The binder covers a long stretch of a bacterial AbiEi family antitoxin domain protein, running from a helix near the N-terminus, across a largely hydrophobic loop, to an acidic patch. The binder has 65 residues and lays two helices along this surface.

Target sequence: MPTKRFSELAETAADRFGLVTIDDAREVGYEPKTLAKLAGRGQLERVSRGVYRVPFMPGGAMQAYMAAALWPQGIHGVLTHDTALDLWDVSDVNPAKIHITVPRGHRPQRAIPRAYVVHREDLDPAEVTAIEGIPVVKLGPALRQCAREHLGRDLLEQAVRHGRARGLLSAQEHETLMREFALEGVGGRA

Starting binder: MDDEEIDKEIEYLRKRYEHFKEYLFEFSGPDDREFIEKIVERGFKKNLQQMLKRFRRRRARRRRF

The two are predicted to dock like this:
């Protein structure tokens, strides 16, 4: 195997929390089955179909979120709901599962891992962005999703307040969300 | 997380990236060493900055609410 190609693949992994895909391998000139062969020799570790990681990279939440976004076949999922809220880091949420949204017409061809919740919904592209390359809904949509799932008022208030302070919400959006979540006049709560 | 805990996390992160670098050296030729050092350092700095951002944000949230 050419050493130069592995080093180029390693560069992608370093920028992507240790993860590489079959598409990444193709871009550096590898044959379609090369990642599986490398995994069989212990040079990579398979995370899911078409997704691999290099050893020794920290696991952490960012790697788990990137792996989840890469999990759907043929498309990258978008992180949503309280997973998105955690990724924006505006609230002390502790998500129990990773919420991934895919287009309504997307049909997963395998069982959904226990750690994931998959939503089939056509997201407005204007409401999708990325954090460190991880596809995620913008904060406003994420907050509305969390409110519909009955996230606690304290956690919603944290997110709206800190989201505004960090410029993630416009003044108008902040005012609207405070009203929608009934946070106006909620004094003394920490 | 207090200052001692964040220092331990930084050292753990540094150690992981040193192991990653040594791993890449094992599967690469000598002509790639400078390249490998550069990409590993870039990855380490990126991850460190993310960890420190999250630490600072979470600390600030605790005192405000």
């Amino acid at each position: 195997m050419p050493t130069k190609r592995f080093s180029e693949l390693a560069e992608t992994a370093a920028d992507r929390f240790g993860l590489v895909t079959i598409d990444d391998a193709r871009e550096v000139g590898y044959e379609p089955k090369t990642l599986a062969k490398l995994a069989g020799r212990g040079q990579l570790e398979r995370v899911s179909r078409g997704v691999y990681r290099v050893p020794f990279m920290p696991g952490g939440a960012m790697q788990a979120y990137m792996a989840a976004a890469l999990w759907p076949q043929g498309i990258h999922g978008v992180l949503t709901h309280d997973t998105a809220l955690d990724l924006w880091d505006v609230s002390d949420v502790n998500p129990a599962k990773i919420h991934i949204t895919v287009p309504r017409g997307h049909r997963p061809q395998r069982a959904i891992p226990r750690a994931y919740v998959v939503h089939r919904e056509d997201l407005d592209p204007a409401e999708v962005t990325a954090i460190e390359g991880i596809p995620v809904v913008k904060l406003g949509p994420a907050l509305r999703q969390c409110a519909r799932e009955h996230l606690g008022r304290d956690l919603l208030e944290q997110a709206v307040r800190h989201g505004r302070a960090r410029g993630l919400l416009s003044a108008q959006e902040h005012e609207t969300l405070m009203r929608e979540f009934a946070l106006e006049g909620v004094g003394g709560r920490a | 997380m207090d200052d001692e805990e964040i220092d331990k996390e930084i050292e753990y992160l540094r150690k992981r990236y040193e192991h990653f670098k040594e791993y890449l050296f094992e599967f690469s030729g000598p002509d790639d060493r400078e390249f490998i050092e550069k990409i590993v350092e870039r990855g380490f700095k990126k991850n460190l900055q993310q960890m420190l951002k999250r630490f600072r944000r979470r600390r600030a949230r605790r005192r405000r609410f």

Every structure and binding effect described here is computed, and nothing has been measured.

The first mutant combines R16Y and I36Y. In binder helix 1, Arg16 hydrogen bonds to the backbone of target Phe56 and Met57; in helix 2, Ile36 grazes target Ser7. I'd call the pair a loser for predicted binding. Tyr16 keeps the bond to Phe56 but not to Met57, and Tyr36 only brushes target Phe6. Binder Tyr23 loses its hold on Phe6 and its bond to the backbone of target Gln43, so the added bulk may unseat helix 1.

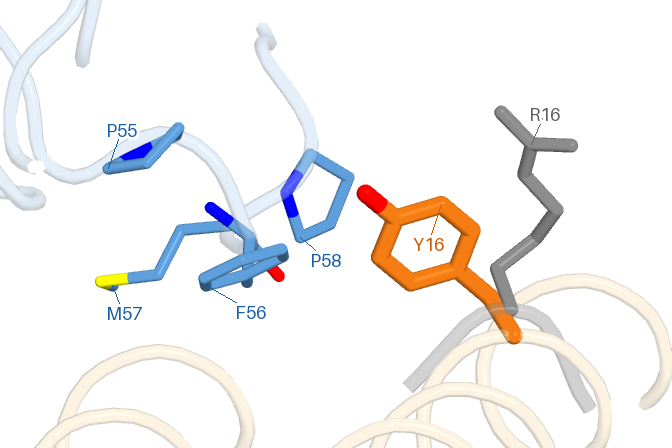
R16Y beside target Phe56, Met57 and Pro58, with the old binder laid onto the new pose, the old side chain gray, the new one orange and target residues blue. Here and below, any dashes link polar atoms that lie close in one sampled model; a bond that most other predictions lack is treated as absent in the text.

Next come L13A, F20E, Y23I and R61H. Binder Leu13, Phe20 and Tyr23 pack along the target's Val54–Pro58 loop, while Arg61, late in helix 2, forms salt bridges with target Asp89 and Asp92. The computed call is strongly unfavorable. No reliable pose emerges, plausibly because both ends of the interface are weakened at once.

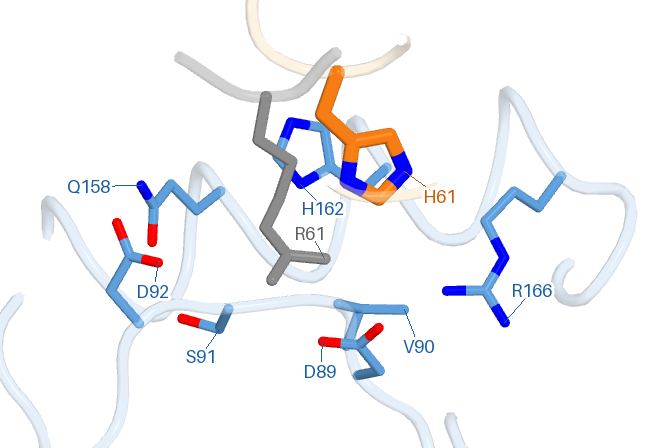
R61H with target Asp89, Asp92 and His162.

Y23F and I39F alter binder Tyr23, which bonds to the backbone of target Gln43, and Ile39, which rests on target Ala10 and Glu11. The modelled complex is less tight than that of the running best. Phe23 lacks the hydroxyl for that bond and leaves target Phe6, while Phe39 shifts toward target Ala14. Either the lost bond or crowding could be responsible.

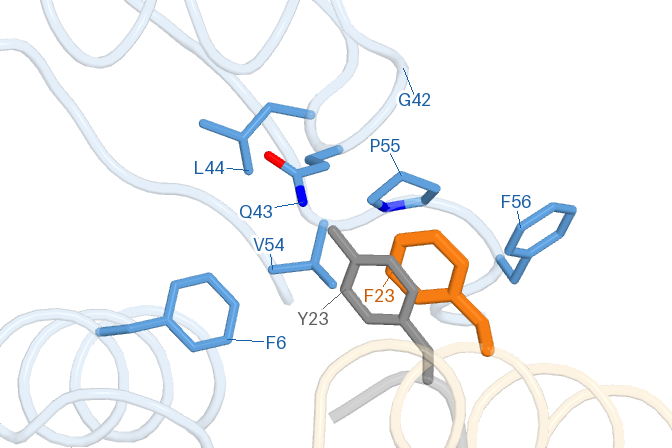
Y23F with target Phe6, Gln43, Pro55 and Phe56.

F27W enlarges the helix 1 ring that lies on target Phe6 and Gln43. This mutant is predicted to bind about as well as the running best and is not kept. Trp27 touches the same residues, suggesting room for a larger aromatic but no reward.

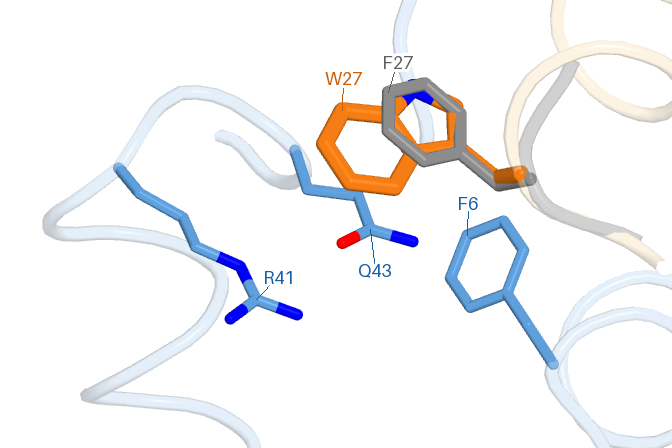
F27W with target Phe6, Arg41 and Gln43.

R61Y replaces the binder arginine that pairs with target Asp89 and Asp92 and bonds to the Asp89 backbone. Its predicted binding is weaker than that of the running best. Tyr61 keeps the backbone bond and adds one to target Arg166, but a neutral ring cannot form the salt bridges, which probably explains the loss.

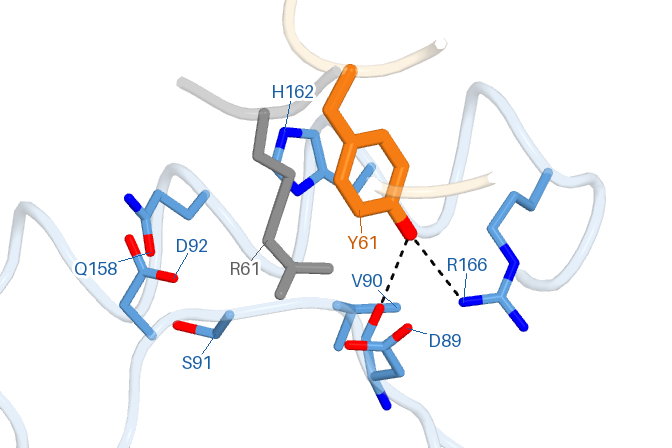
R61Y with target Asp89, Asp92, His162 and Arg166.

R61K puts a different positive side chain against the same target aspartates. I'd call it a loser for modelled binding. Lys61 retains Asp92 and His162 on the target but lets go of Asp89, Val90 and Ser91. Charge alone seems insufficient: arginine's broad guanidinium group can engage more partners at once.

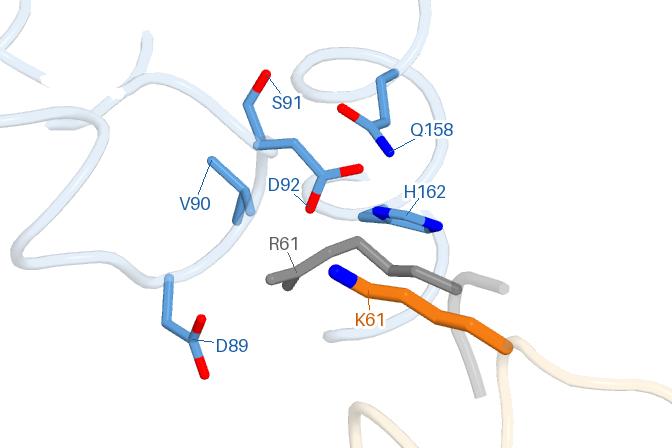
R61K with target Asp89, Val90, Ser91 and Asp92.

The next mutant carries R16W, F20R, F27N and R57K. Binder Arg16 and Phe20 contact the hydrophobic loop, Phe27 covers target Phe6, and Arg57 pairs with target Asp89. The prediction is very unfavorable. No dependable pose is found; swapping interface rings for polar groups is a likely cause, though the mutations cannot be separated.

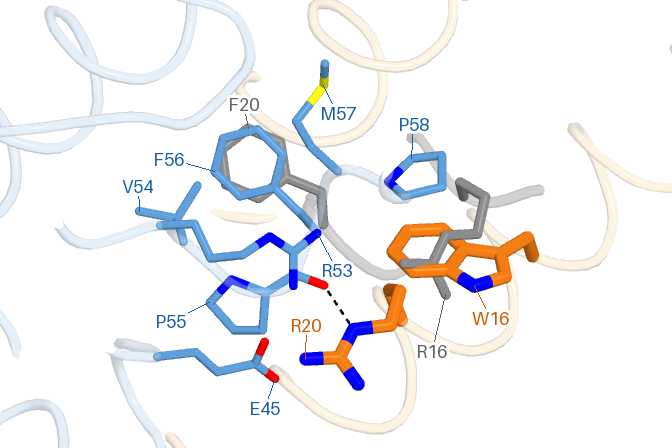
R16W and F20R with target Val54, Phe56, Met57 and Pro58.

G43A adds a methyl group in binder helix 2, where glycine only skims target Ala14. The complex is predicted to be tighter, and this mutant becomes the running best. Ala43 lightly touches target Ala14 and Met57, and binder Phe20 gains target Phe56, although binder Arg16 loses it. Alanine may steady the helix while filling a small gap.

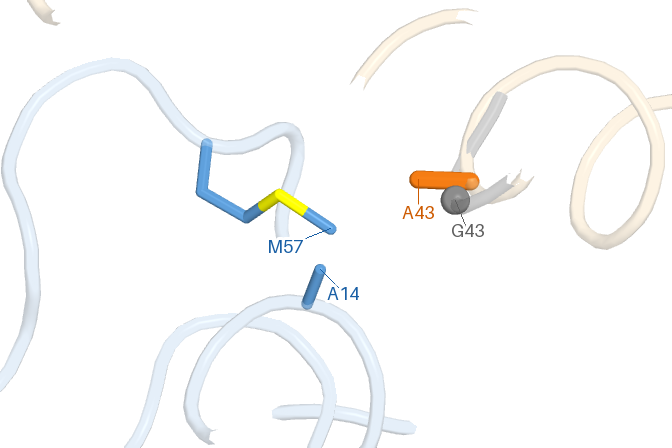
G43A with target Ala14 and Met57.

On that background, E26I and N47I replace binder Glu26, which has no lasting target contact, and Asn47, which grazes target Pro58. Predicted binding is essentially no different, so neither is kept. Ile26 stays out of the interface and Ile47 packs on target Phe17, an added contact that brings no evident benefit.

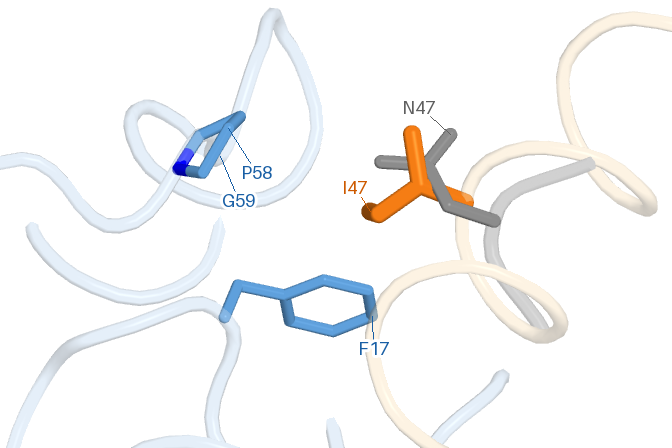
N47I with target Phe17, Pro58 and Gly59.

F65R changes the binder's last residue, which in the running best leans on target His162 and Ala190. Computed binding is roughly on par, and the running best stands. Arg65 finds no stable partner, so the terminal ring probably contributes little.

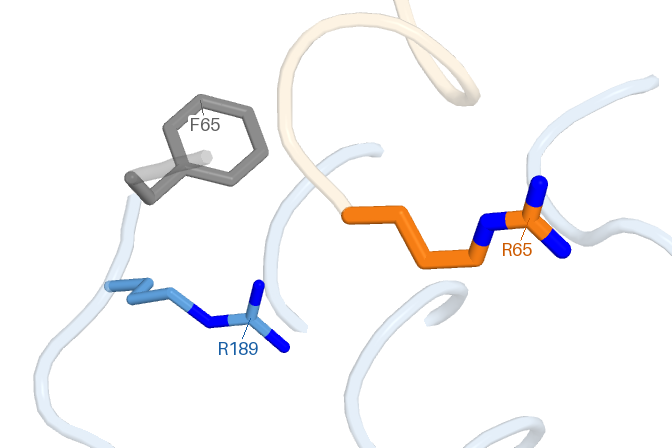
F65R near target Arg189, with the old binder laid onto the new pose.

F20L and R57K are both conservative mutations. Binder Phe20 sits on target Val54, Phe56 and Met57, while Arg57 pairs with target Asp89 close to the like-charged Arg166. I'd call this mutant a heavy loser for predicted binding. It has no trustworthy pose. Leucine may fail to fill the ring's space, but a cost from the lysine cannot be excluded.

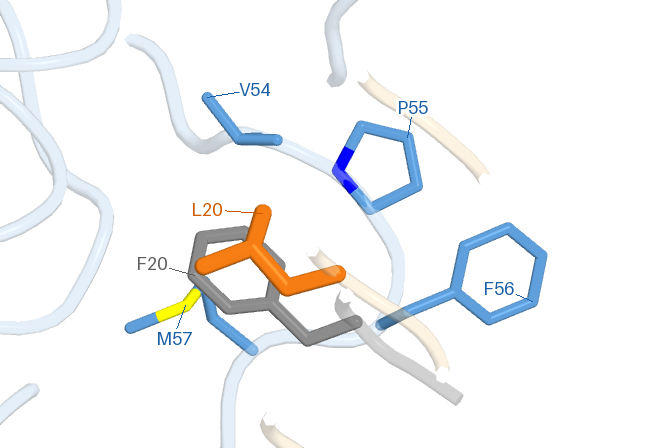
F20L with target Val54, Pro55, Phe56 and Met57.

I39Y and R54K both lie in binder helix 2, where Ile39 packs on target Glu11 and Arg54 forms a salt bridge with target Asp86. The modelled effect is sharply unfavorable. Tyr39 bonds to the backbone of target Ala10, but Lys54 loses the salt bridge, and binder Leu24, Phe27 and Asp32 lose contacts with the target's first helix. The tyrosine may wedge the surfaces apart, compounding the lost ion pair.

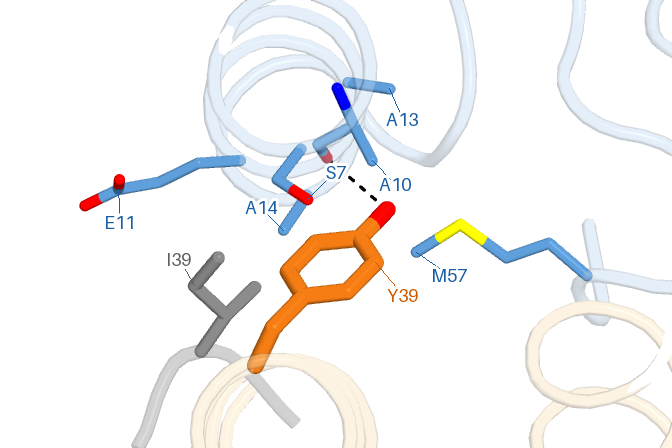
I39Y with target Ala10, Glu11 and Ala14.

R16S and Y17F change neighbors in binder helix 1, both now resting on target Pro58. The predicted complex is tighter than the running best, and both mutations are carried forward. Ser16 only brushes the loop, while binder Phe17 packs on target Met57 as well as Pro58. Removing a charge and a hydroxyl may suit this greasy surface, though neither mutation is tested alone.

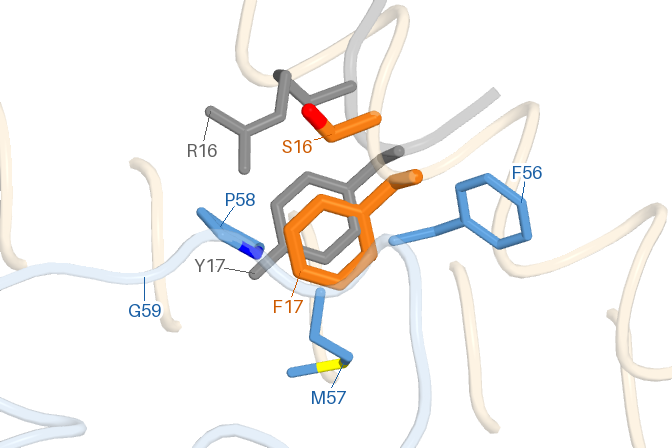
R16S and Y17F with target Phe56, Met57 and Pro58.

Y23V and F27V shrink the binder rings that share target Phe6 and Gln43. This mutant is predicted to be a far weaker binder than the running best. Val23 reaches only target Phe56, and Val27 has no steady partner. Valine is probably too short to cover this patch, and it is also a poor helix former.

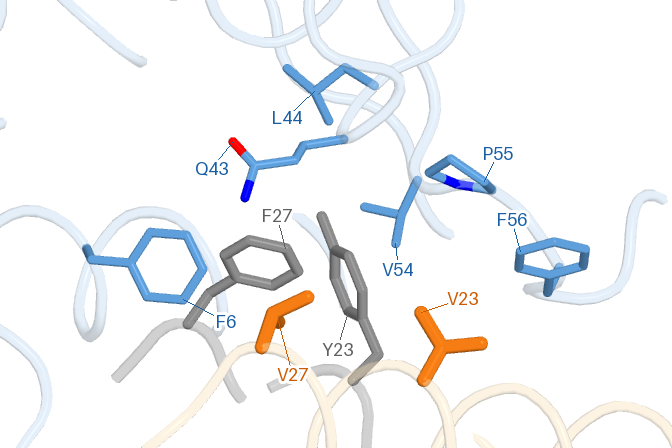
Y23V and F27V with target Phe6, Gln43, Val54 and Phe56.

F17L, F20K, F27M and F65Y come together. Binder Phe17 and Phe20 cover target Met57, Phe27 lies on target Phe6 and Gln43, and Phe65 is now free of the target. Modelled binding is much weaker than that of the running best. Leu17 barely reaches the loop, Lys20 touches only target Phe56, and neither Met27 nor Tyr65 holds a contact. Lost aromatic packing along helix 1 is the likely reason.

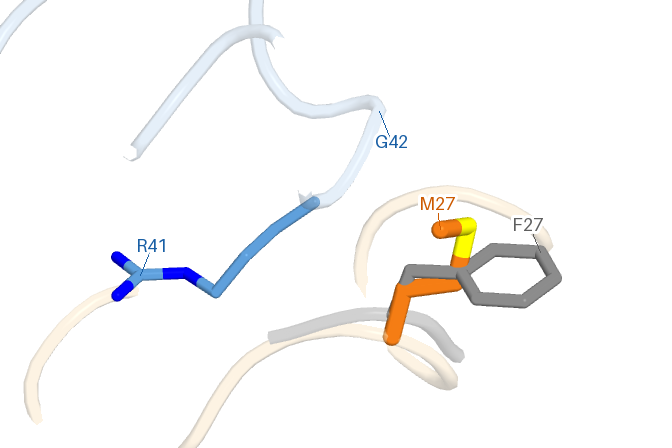
F27M near target Arg41 and Gly42, with the old binder laid onto the new pose.

Another mutant joins H19M, D32E, I36L and Q50I. Binder His19 packs on target Phe56, Asp32 bonds to target Ser7, Ile36 grazes that serine, and Gln50 skims target Met62 and Glu132. I'd call the set a winner for predicted binding, and it becomes the running best. Met19 and Glu32 preserve the old contacts, Leu36 settles on Ser7, and Ile50 packs on target Phe17, Met62 and Glu132. Fuller nonpolar packing may explain the gain, but no single mutation can be credited.

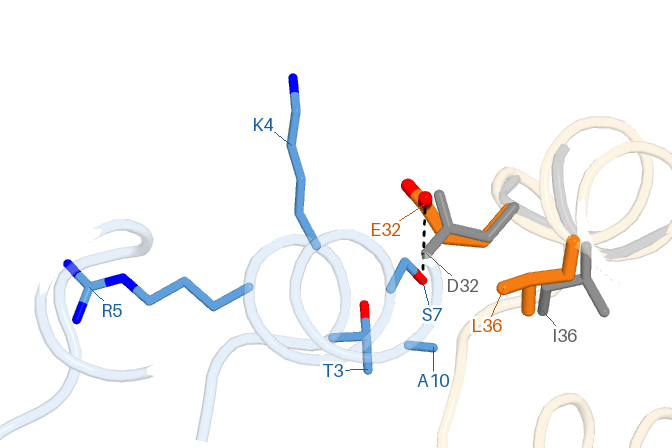
D32E and I36L with target Lys4, Ser7 and Ala10.

This last mutant is the best overall, carrying R16S, Y17F, H19M, D32E, I36L, G43A and Q50I. It is predicted to bind far better than the starting design, with a confidently modelled interface.

Final binder: MDDEEIDKEIEYLRKSFEMFKEYLFEFSGPDEREFLEKIVERAFKKNLQIMLKRFRRRRARRRRF

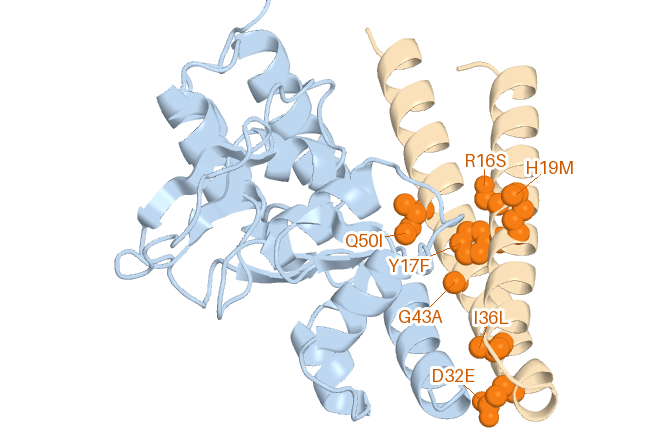
The whole final complex, with the target pale blue, the binder pale orange and the side chains that differ from the start as orange spheres.

For this target, the predictions favor an aromatic face on binder helix 1: Phe17 and Phe20 on the target's Val54–Pro58 loop, Tyr23 bonding to the backbone of target Gln43, and phenylalanine or tryptophan at 27 over target Phe6. Along helix 2 they favor alanine at 43 and aliphatic side chains at 36, 39 and 50, followed by arginines facing target Asp86, Asp89 and Asp92. Arg61 has the clearest support, since neither lysine nor tyrosine matches it; the case for Arg54 and Arg57, like that for most positions, rests on combined mutations. Binder position 16 can be small, and 65 appears to matter little. The predictions argue against small or charged replacements for the rings at 20, 23 and 27, bulky aromatics at 36 and 39, and treating lysine as interchangeable with arginine at the acidic patch.